Q: The target is a contact-dependent growth inhibition system immunity protein from an unclassified Jatrophihabitans, with this sequence: MKDFKALENLLAGYLHEDWRDEYESAWSAIRDFALSEPTHAPALGAEVHDLLERFSDEDDAVVAQFLTSDLGLGYAAEADGWGSYREWLLAVADQVDELLRGQPPEPPDRPRSGSAQV

The starting design is an antibody Fv: VH: EVQLVESGGGLVKPGGSLRLSCAASGFYLISRAMNWVRQAPGKGLEWVSSINAGNGNTYYPDSLKGRFTISRDSAKNSLYLQMNSLRADDTAVYYCARSANAPEEPYPDGFYYWGQGTLVTVSS VL: QPVLTQPPSVSGAPGQRITISCTGSSSNIGADDDVHWYQQLPGTAPKLLIYGNDYRLSGVPDRFSGSKSGTSASLAITGLQAEDEADYYCQSADSSNPGTATFGTGTKVTVL

This is the structural model for those sequences.
């Protein structure tokens, strides 16, 4: 039995191999997950923690392989310059947690042109 | 309960170097863009540097490039500012600040969380 | 380099309306870059008041409002109160130097 149902829902459902067809950025996919998945989103942080503890003695490549092969991840964190999949997972958990707590409050929906850097 | 606590300020002679630290708690530091902002005594705010969430791209005003380096350590959840070739006009309170928005907006957006600052004095 | 120019000081009596201008250029405010506003009480770190031109953060009194037009932005305080006496800064990105930001020159608000 997989212990990572919320994480699989995010990775296979939102950050699958064709994720760029639906989302302009990984953040927009993560935000959509947090706002659209009231059962899974609250469980994500604990699942990330459990996964990283389970793999605490493994190289990051083993973590990356598990995320892609077992949990259906199509997003390449290293292509966006993340130093490791561990760091990326911790950042994702943190992002979802803050979204669920509503702090800081999200600003009104507003296009960002001319100044954004990614 | 986000907190940012700066340290490492002090007195240094012109031409010297100093490394500032900012200990972050209540969030994972690499999930957000992080910034240094300074304020000379009796003067206004001046943006010093930013580091993107994730990719760790760094940005500086032209006047500071080559002298100041922003960095972070995810294991310590800490942000750093290495300041070299210091001048008297680098004398200021240095603030650590976190951008308000998500990690994919690493540019200096609105700065929601601030530390209390650490004083750097450059004097001959 | 682009500068966001603010008046050095603005004053008003309690209950009055004041405005603080933030004048930029086509490379920042005029390039549709957002403007943010900060309040700084003496001896304290700045506090973000207005995010994204006109979005007032939770806990900020509704007498504070922001707007942007052309190459300028404005912070208005209606019903001025003694506790509003502080320094105020605008801040924007600089599209001519991607990834960089600029604070305004700062405005001291005095309540008479």
């Amino acid at each position: 039995m997989k212990d990572f149902k919320a994480l699989e829902n995010l990775l296979a459902g939102y950050l699958h191999e064709d994720w760029r067809d639906e989302y302009e950025s990984a953040w927009s996919a993560i935000r959509d997950f947090a706002l659209s998945e009231p059962t899974h989103a609250p469980a994500l942080g604990a699942e990330v923690h459990d996964l990283l503890e389970r793999f605490s003695d493994e190289d990051d490549a083993v973590v990356a392989q598990f995320l892609t092969s077992d949990l259906g991840l199509g997003y390449a964190a290293e292509a966006d310059g993340w130093g490791s999949y561990r760091e990326w997972l911790l950042a994702v958990a943190d992002q979802v947690d803050e979204l669920l707590r509503g702090q800081p409050p999200e600003p009104p929906d507003r296009p960002r042109s001319g100044s954004a850097q990614v | 309960e986000v907190q940012l606590v700066e340290s490492g300020g002090g007195l240094v002679k012109p031409g010297g170097s100093l490394r500032l630290s900012c200990a972050a708690s209540g969030f994972y530091l690499i999930s957000r863009a992080m910034n240094w902002v300074r304020q000379a005594p009796g003067k206004g705010l001046e943006w010093v540097s930013s580091i993107n969430a994730g990719n760790g791209n760094t940005y500086y005003p032209d006047s500071l490039k080559g002298r100041f380096t922003i960095s972070r350590d995810s294991a310590k959840n800490s942000l750093y500012l290495q300041m070299n070739s210091l001048r008297a006009d680098d004398t200021a309170v240095y603030y650590c600040a976190r951008s308000a928005n998500a990690p994919e907006e690493p540019y200096p957006d609105g700065f929601y969380y601030w530390g209390q600052g650490t004083l750097v004095t450059v004097s001959s | 380099q682009p500068v966001l120019t603010q008046p050095p000081s603005v004053s008003g009596a309690p209950g009055q309306r004041i405005t603080i201008s933030c004048t930029g250029s086509s490379s920042n405010i005029g390039a549709d870059d957002d403007v943010h506003w900060y309040q700084q009480l003496p001896g304290t770190a700045p506090k973000l008041l207005i995010y994204g031109n006109d979005y007032r953060l939770s806990g900020v009194p509704d007498r504070f409002s922001g707007s942007k037009s052309g190459t300028s932005a404005s912070l208005a305080i209606t019903g001025l109160q003694a506790e509003d006496e502080a320094d105020y800064y605008c801040q924007s990105a600089d599209s001519s130097n991607p990834g960089t930001a600029t604070f305004g020159t700062g405005t001291k608000v005095t309540v008479l």

How does it sit on the target?

A: All structures and binding effects here come from computation rather than measurement. Residues are numbered sequentially along each chain, not by an antibody scheme.

Heavy Tyr28, Ser31 and Arg32 in CDR-H1 line the target helix bearing Asp94 and Glu98. CDR-H2 meets target Gly81, and CDR-H3 covers target Trp27. Heavy Tyr112 and light Tyr51 and Tyr55 rest on a proline-rich target loop.

Q: Heavy Tyr59 in CDR-H2 has no stable contact, and light Pro98 in CDR-L3 grazes target Gln117. After heavy Tyr59Arg + light Pro98Gly, does the antibody bind more or less avidly?

A: Apparently neither; predicted binding looks unchanged, and the start remains the baseline. Neither new residue settles against the target, so both positions seem peripheral.

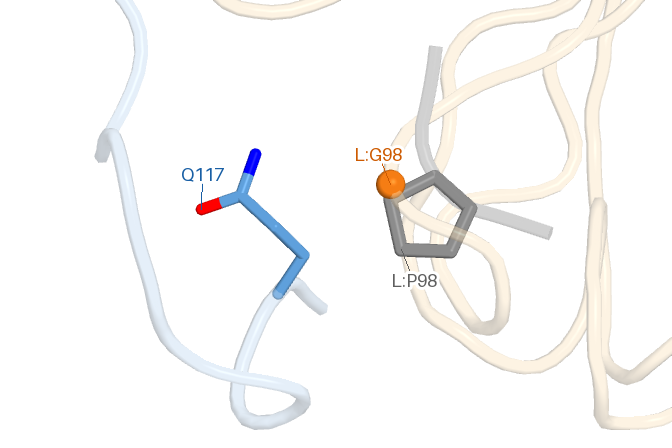
Light Pro98Gly is shown by target Gln117, with the old side chain gray, the new residue orange and the target blue. Each close-up shows one of several predicted models, with close polar atoms joined by dashes; only those that persist from model to model count as bonds in the text.

Q: Heavy Phe27 in CDR-H1 brushes target Asp94 and Glu98, and heavy Arg98 in CDR-H3 forms a salt bridge with that glutamate. Would heavy Phe27Tyr + Arg98Thr tighten or loosen the grip?

A: Loosen it, by prediction, so the pair is dropped. No reliable pose emerges. Losing the salt bridge is a plausible cause, but the trial cannot separate the edits.

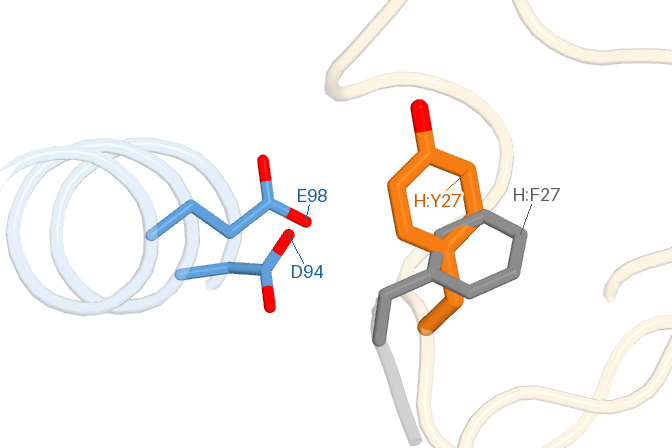
Heavy Phe27Tyr is shown with target Asp94 and Glu98.

Q: Heavy Ile30 in CDR-H1 lies against target Trp82 and Glu87, and light Tyr55 in CDR-L2 against target Pro107 and Pro108. Would heavy Ile30Val + light Tyr55Lys be a gain or a loss for binding?

A: A predicted loss, so the baseline stays. The valine keeps only Trp82, the lysine finds no lasting partner, and light Tyr51 leaves target Pro107 as the pose shifts. Aromatic rings stack well on prolines, so removing one may hurt, as may shortening the isoleucine.

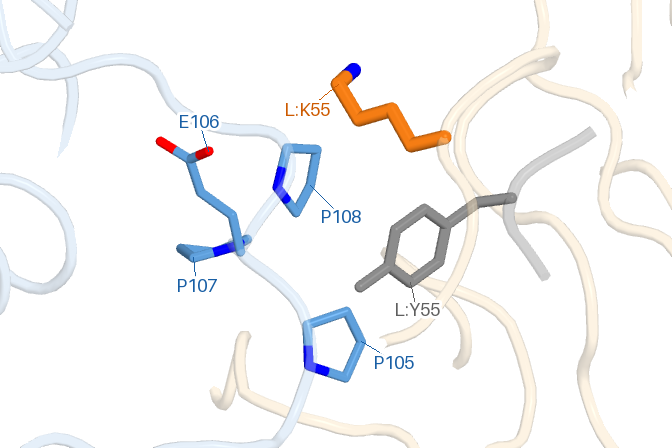
Light Tyr55Lys is shown beside target Pro105, Glu106, Pro107 and Pro108.

Q: Heavy Gly54 in CDR-H2 just reaches target Gly81 and Trp82. After heavy Gly54Asn, is binding more or less avid?

A: More avid, the model suggests, and this becomes the baseline. The asparagine hydrogen-bonds to the backbone of target Asp80 and leans on Trp82, which heavy Pro103 now also meets. A small polar side chain probably fills space that glycine leaves empty.

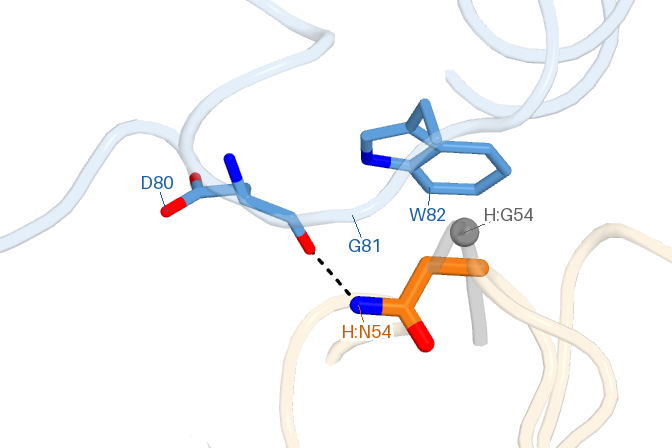
Heavy Gly54Asn is shown with target Asp80, Gly81 and Trp82.

Q: Heavy Tyr28 rests on target Leu90 and Asp94, with a backbone hydrogen bond to the latter. Would heavy Tyr28Phe tighten or loosen the grip?

A: Likely neither, as modelled, so tyrosine stays. Phenylalanine keeps those contacts and adds target His49, which suggests the hydroxyl is dispensable.

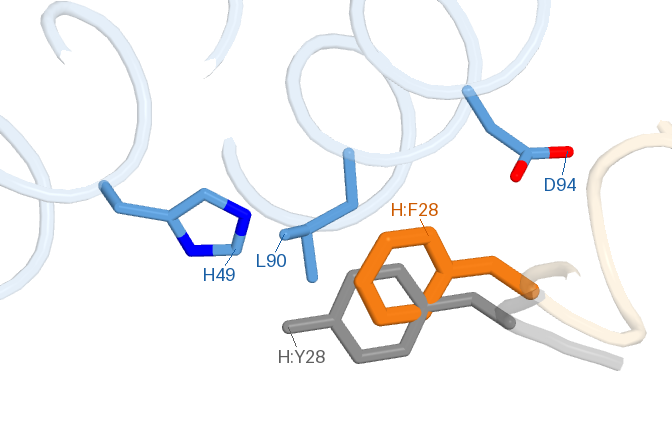
Heavy Tyr28Phe is shown with target His49, Leu90 and Asp94.

Q: In CDR-H3, heavy Ser99 has no regular partner, while heavy Glu105 forms a salt bridge with target Arg112. Is heavy Ser99Gly + Glu105Tyr a gain or a loss?

A: Neither one, by prediction, and the baseline holds. The glycine makes no lasting contact, and the tyrosine only skims target Gln117. The salt bridge may be worth little, as is common for exposed ones.

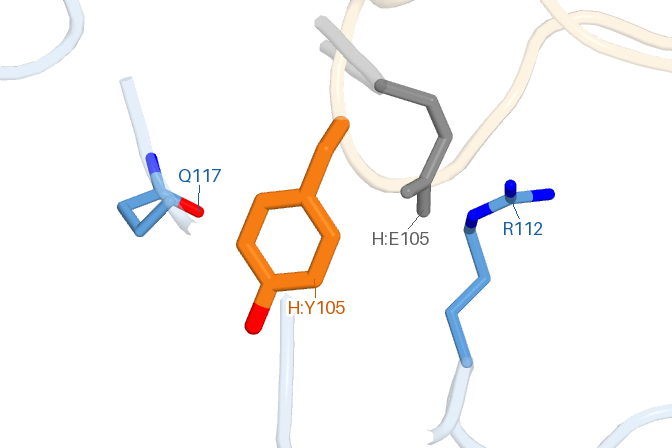
Heavy Glu105Tyr is shown with target Arg112 and Gln117.

Q: Heavy Ser31 sits against target Ala91 and hydrogen-bonds to Asp94. After heavy Ser31Asp, does the antibody bind more or less avidly?

A: Far less avidly, the prediction says, so serine stays. The variant cannot be placed with confidence. Most likely, a carboxylate here is repelled by target Asp94 and nearby Glu98.

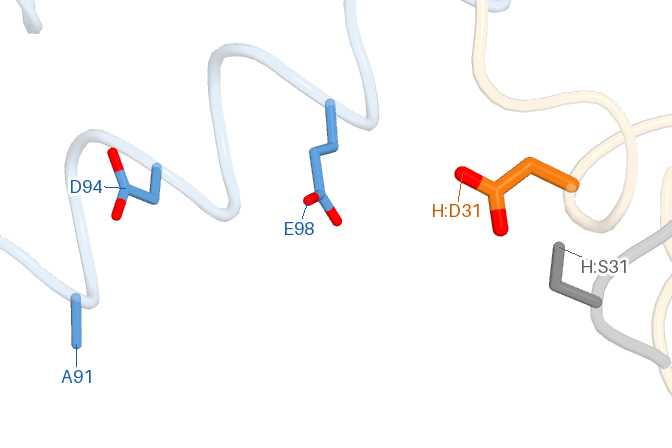
Heavy Ser31Asp is shown with target Ala91, Asp94 and Glu98.

Q: Heavy Asn55 in CDR-H2 touches target Gly81, and light Asp94 in CDR-L3 has no settled contact. Would heavy Asn55Tyr + light Asp94Ser tighten or loosen the hold?

A: It is expected to loosen, so neither edit is kept. The tyrosine reaches target Asp80, Gly81 and Val118, while the serine stays unengaged. However, packing is lost between heavy Ser31 and target Asp94, and between heavy Pro103 and target Trp82. The ring may gain its contacts at the expense of others.

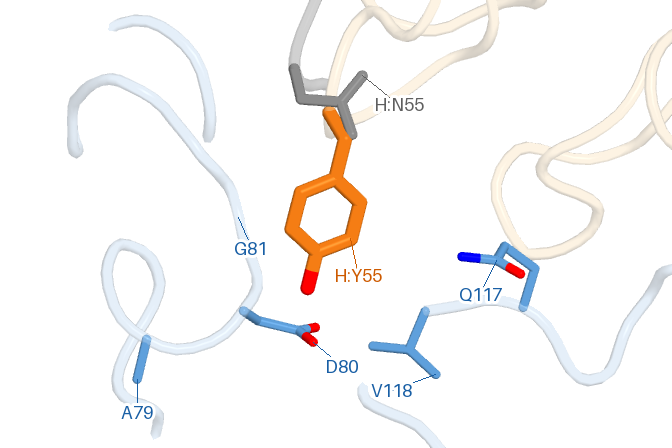
Heavy Asn55Tyr is shown with target Asp80, Gly81 and Val118.

Q: Heavy Glu104 in CDR-H3 lies near a like charge, target Asp80. Would heavy Glu104Leu be a gain or a loss?

A: A computed loss, so glutamate stays. Leucine removes the apparent repulsion and meets target Ala26, so these contacts don't explain the result. Perhaps hydrogen bonding matters, since in the starting design the glutamate bonds to the target backbone at Ala26 and Trp27.

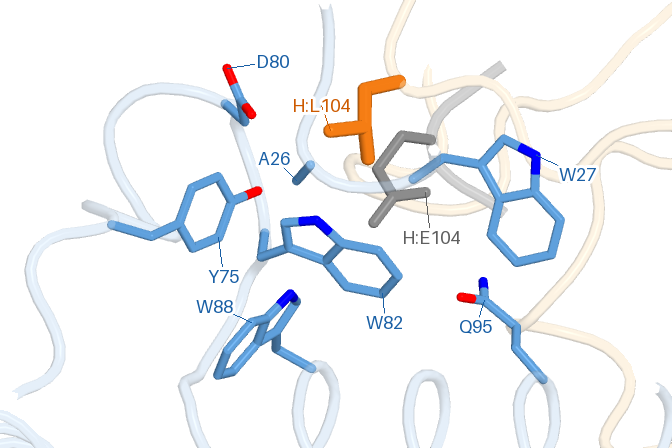
Heavy Glu104Leu is shown among target residues including Ala26, Trp27 and Asp80.

Q: The baseline still has heavy Tyr28 on target Leu90 and Asp94, and heavy Asn55 on target Gly81. After heavy Tyr28Ser + Asn55Phe, is binding more or less avid?

A: Much less avid in the model, and both are discarded. The serine keeps the backbone hydrogen bond but loses the packing. The phenylalanine meets target Asp80 and Gly81, while heavy Pro103 again leaves target Trp82. Losing one ring and adding the other could both contribute.

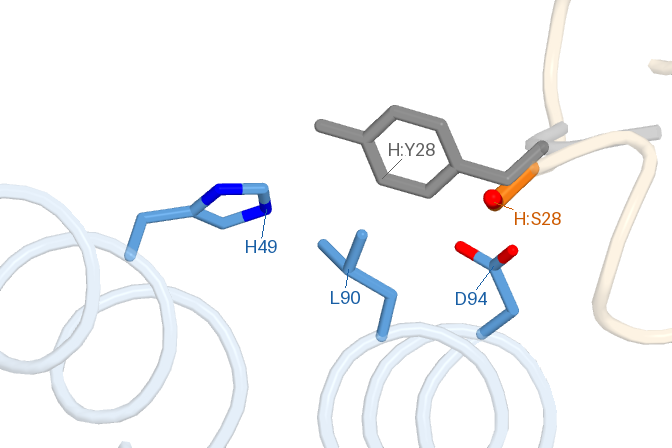
Heavy Tyr28Ser is shown with target His49, Leu90 and Asp94.

Q: Heavy Tyr112 in CDR-H3 leans on target Pro104. Would heavy Tyr112Asp tighten or loosen the grip?

A: Probably neither; computed binding is similar, and tyrosine stays. The aspartate only grazes target Pro104 and Pro105, while heavy Ile30 picks up target Ala91. The ring seems to contribute little in this baseline.

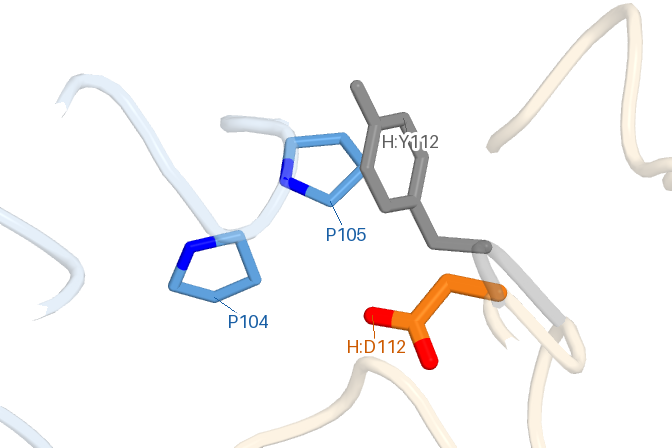
Heavy Tyr112Asp is shown with target Pro104 and Pro105.

Q: Heavy Ala53 in CDR-H2 lightly contacts target Trp82. Is heavy Ala53Arg a gain or a loss?

A: A large predicted loss, so alanine stays. There is no dependable pose, but arginine is probably too big for the space beside that tryptophan.

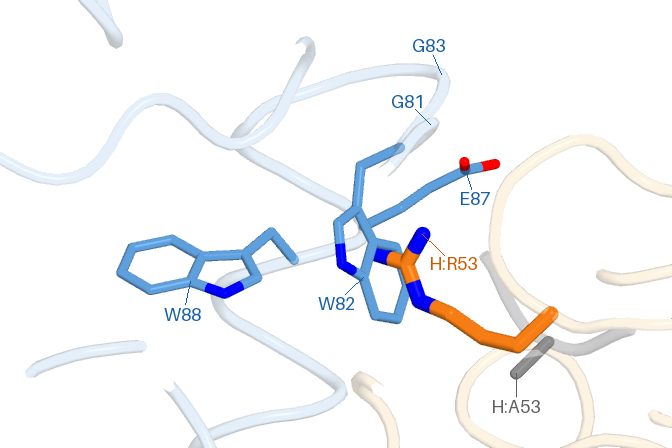
Heavy Ala53Arg is laid onto the baseline's pose, near target Gly81, Trp82 and Glu87.

Q: Light Leu57 in CDR-L2 rests on target Pro105, and light Ala93 in CDR-L3 skims target Ser115. After light Leu57Met + Ala93Gln, does the antibody bind more or less avidly?

A: Modelled binding looks unchanged, so the baseline stands. The methionine just brushes Pro105, and the glutamine finds no consistent partner. Both sites seem to lie at a tolerant edge of the interface.

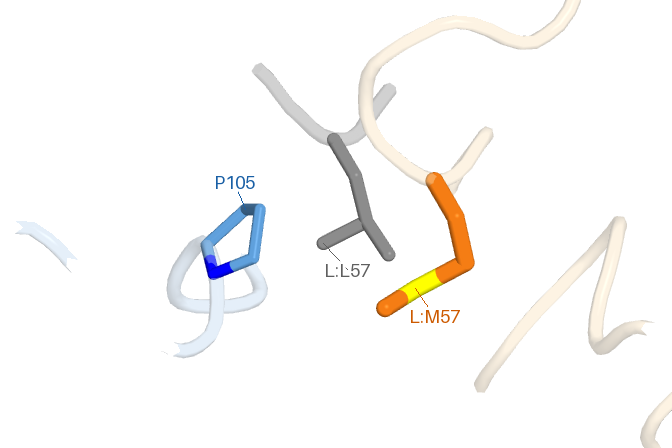
Light Leu57Met is shown with target Pro105.

Q: Heavy Phe27 still only brushes target Asp94 and Glu98, and heavy Asn55 sits on target Gly81. Would heavy Phe27Val + Asn55Ser tighten or loosen the grip?

A: Tighten it greatly, by prediction, and both join the baseline. The valine nestles against Glu98, while the serine hardly reaches Gly81. Heavy Pro103 loses some contacts, but heavy Tyr28 gains target Ala91, heavy Ile30 gains target Trp82, and heavy Ser31 adds a backbone hydrogen bond to target Gln95. Smaller side chains may let CDR-H1 seat more closely, though neither edit can be credited alone.

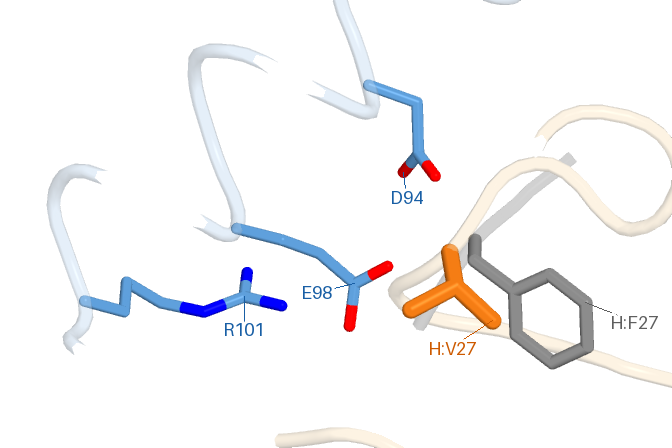
Heavy Phe27Val is shown with target Asp94, Glu98 and Arg101.

Q: Heavy Arg32 now touches target Trp27 and Pro104 and forms a salt bridge with Glu98. Heavy Tyr112 hydrogen-bonds to that glutamate and lies along target Gln103 to Pro105. Would heavy Arg32Trp + Tyr112Lys be a gain or a loss?

A: A large computed loss, so both are dropped. The tryptophan hydrogen-bonds to target Asp94, and the lysine pairs with target Glu98. But the pose shifts, parting heavy Val27 from target Glu98, heavy Arg98 from target Asp94, and heavy Pro103 from target Trp27. The new contacts apparently cannot repay that disruption.

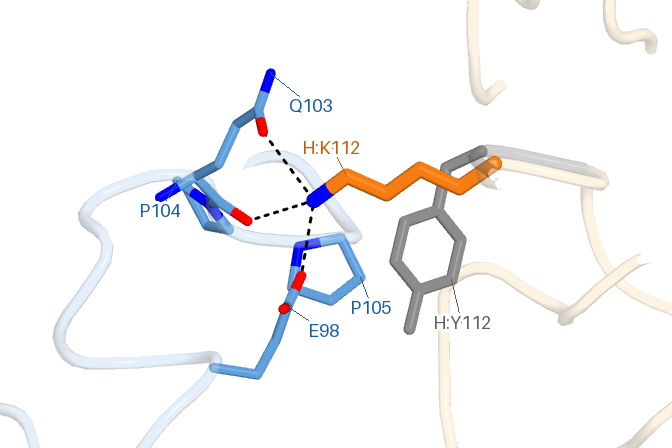
Heavy Tyr112Lys is shown with target Glu98, Gln103, Pro104 and Pro105.

Q: Which design comes out best overall?

A: The one carrying heavy Phe27Val + Gly54Asn + Asn55Ser, which has a confidently modelled interface and is predicted to bind far better than the start: VH: EVQLVESGGGLVKPGGSLRLSCAASGVYLISRAMNWVRQAPGKGLEWVSSINANSGNTYYPDSLKGRFTISRDSAKNSLYLQMNSLRADDTAVYYCARSANAPEEPYPDGFYYWGQGTLVTVSS VL: QPVLTQPPSVSGAPGQRITISCTGSSSNIGADDDVHWYQQLPGTAPKLLIYGNDYRLSGVPDRFSGSKSGTSASLAITGLQAEDEADYYCQSADSSNPGTATFGTGTKVTVL

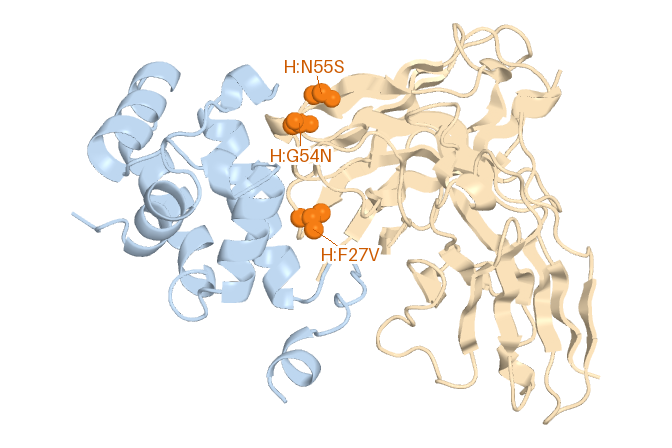
The final complex has the target pale blue, the antibody pale orange and the side chains that differ from the start as orange spheres.

Q: What does this target want from a binder?

A: The predictions favor a heavy chain fitted closely to the acidic helix, with arginines at heavy 32 and 98, a small neutral hydrogen-bond donor at heavy 31 and an aromatic ring at heavy 28. They also favor asparagine at heavy 54, glutamate over leucine at heavy 104 and, on evidence from paired edits, compact residues at heavy 27 and 55 and tyrosine at light 55 against the prolines. They argue against negative charge at heavy 31, against bulk at heavy 53 and probably heavy 55, and against new contacts that disturb the fit around target Asp94 and Glu98.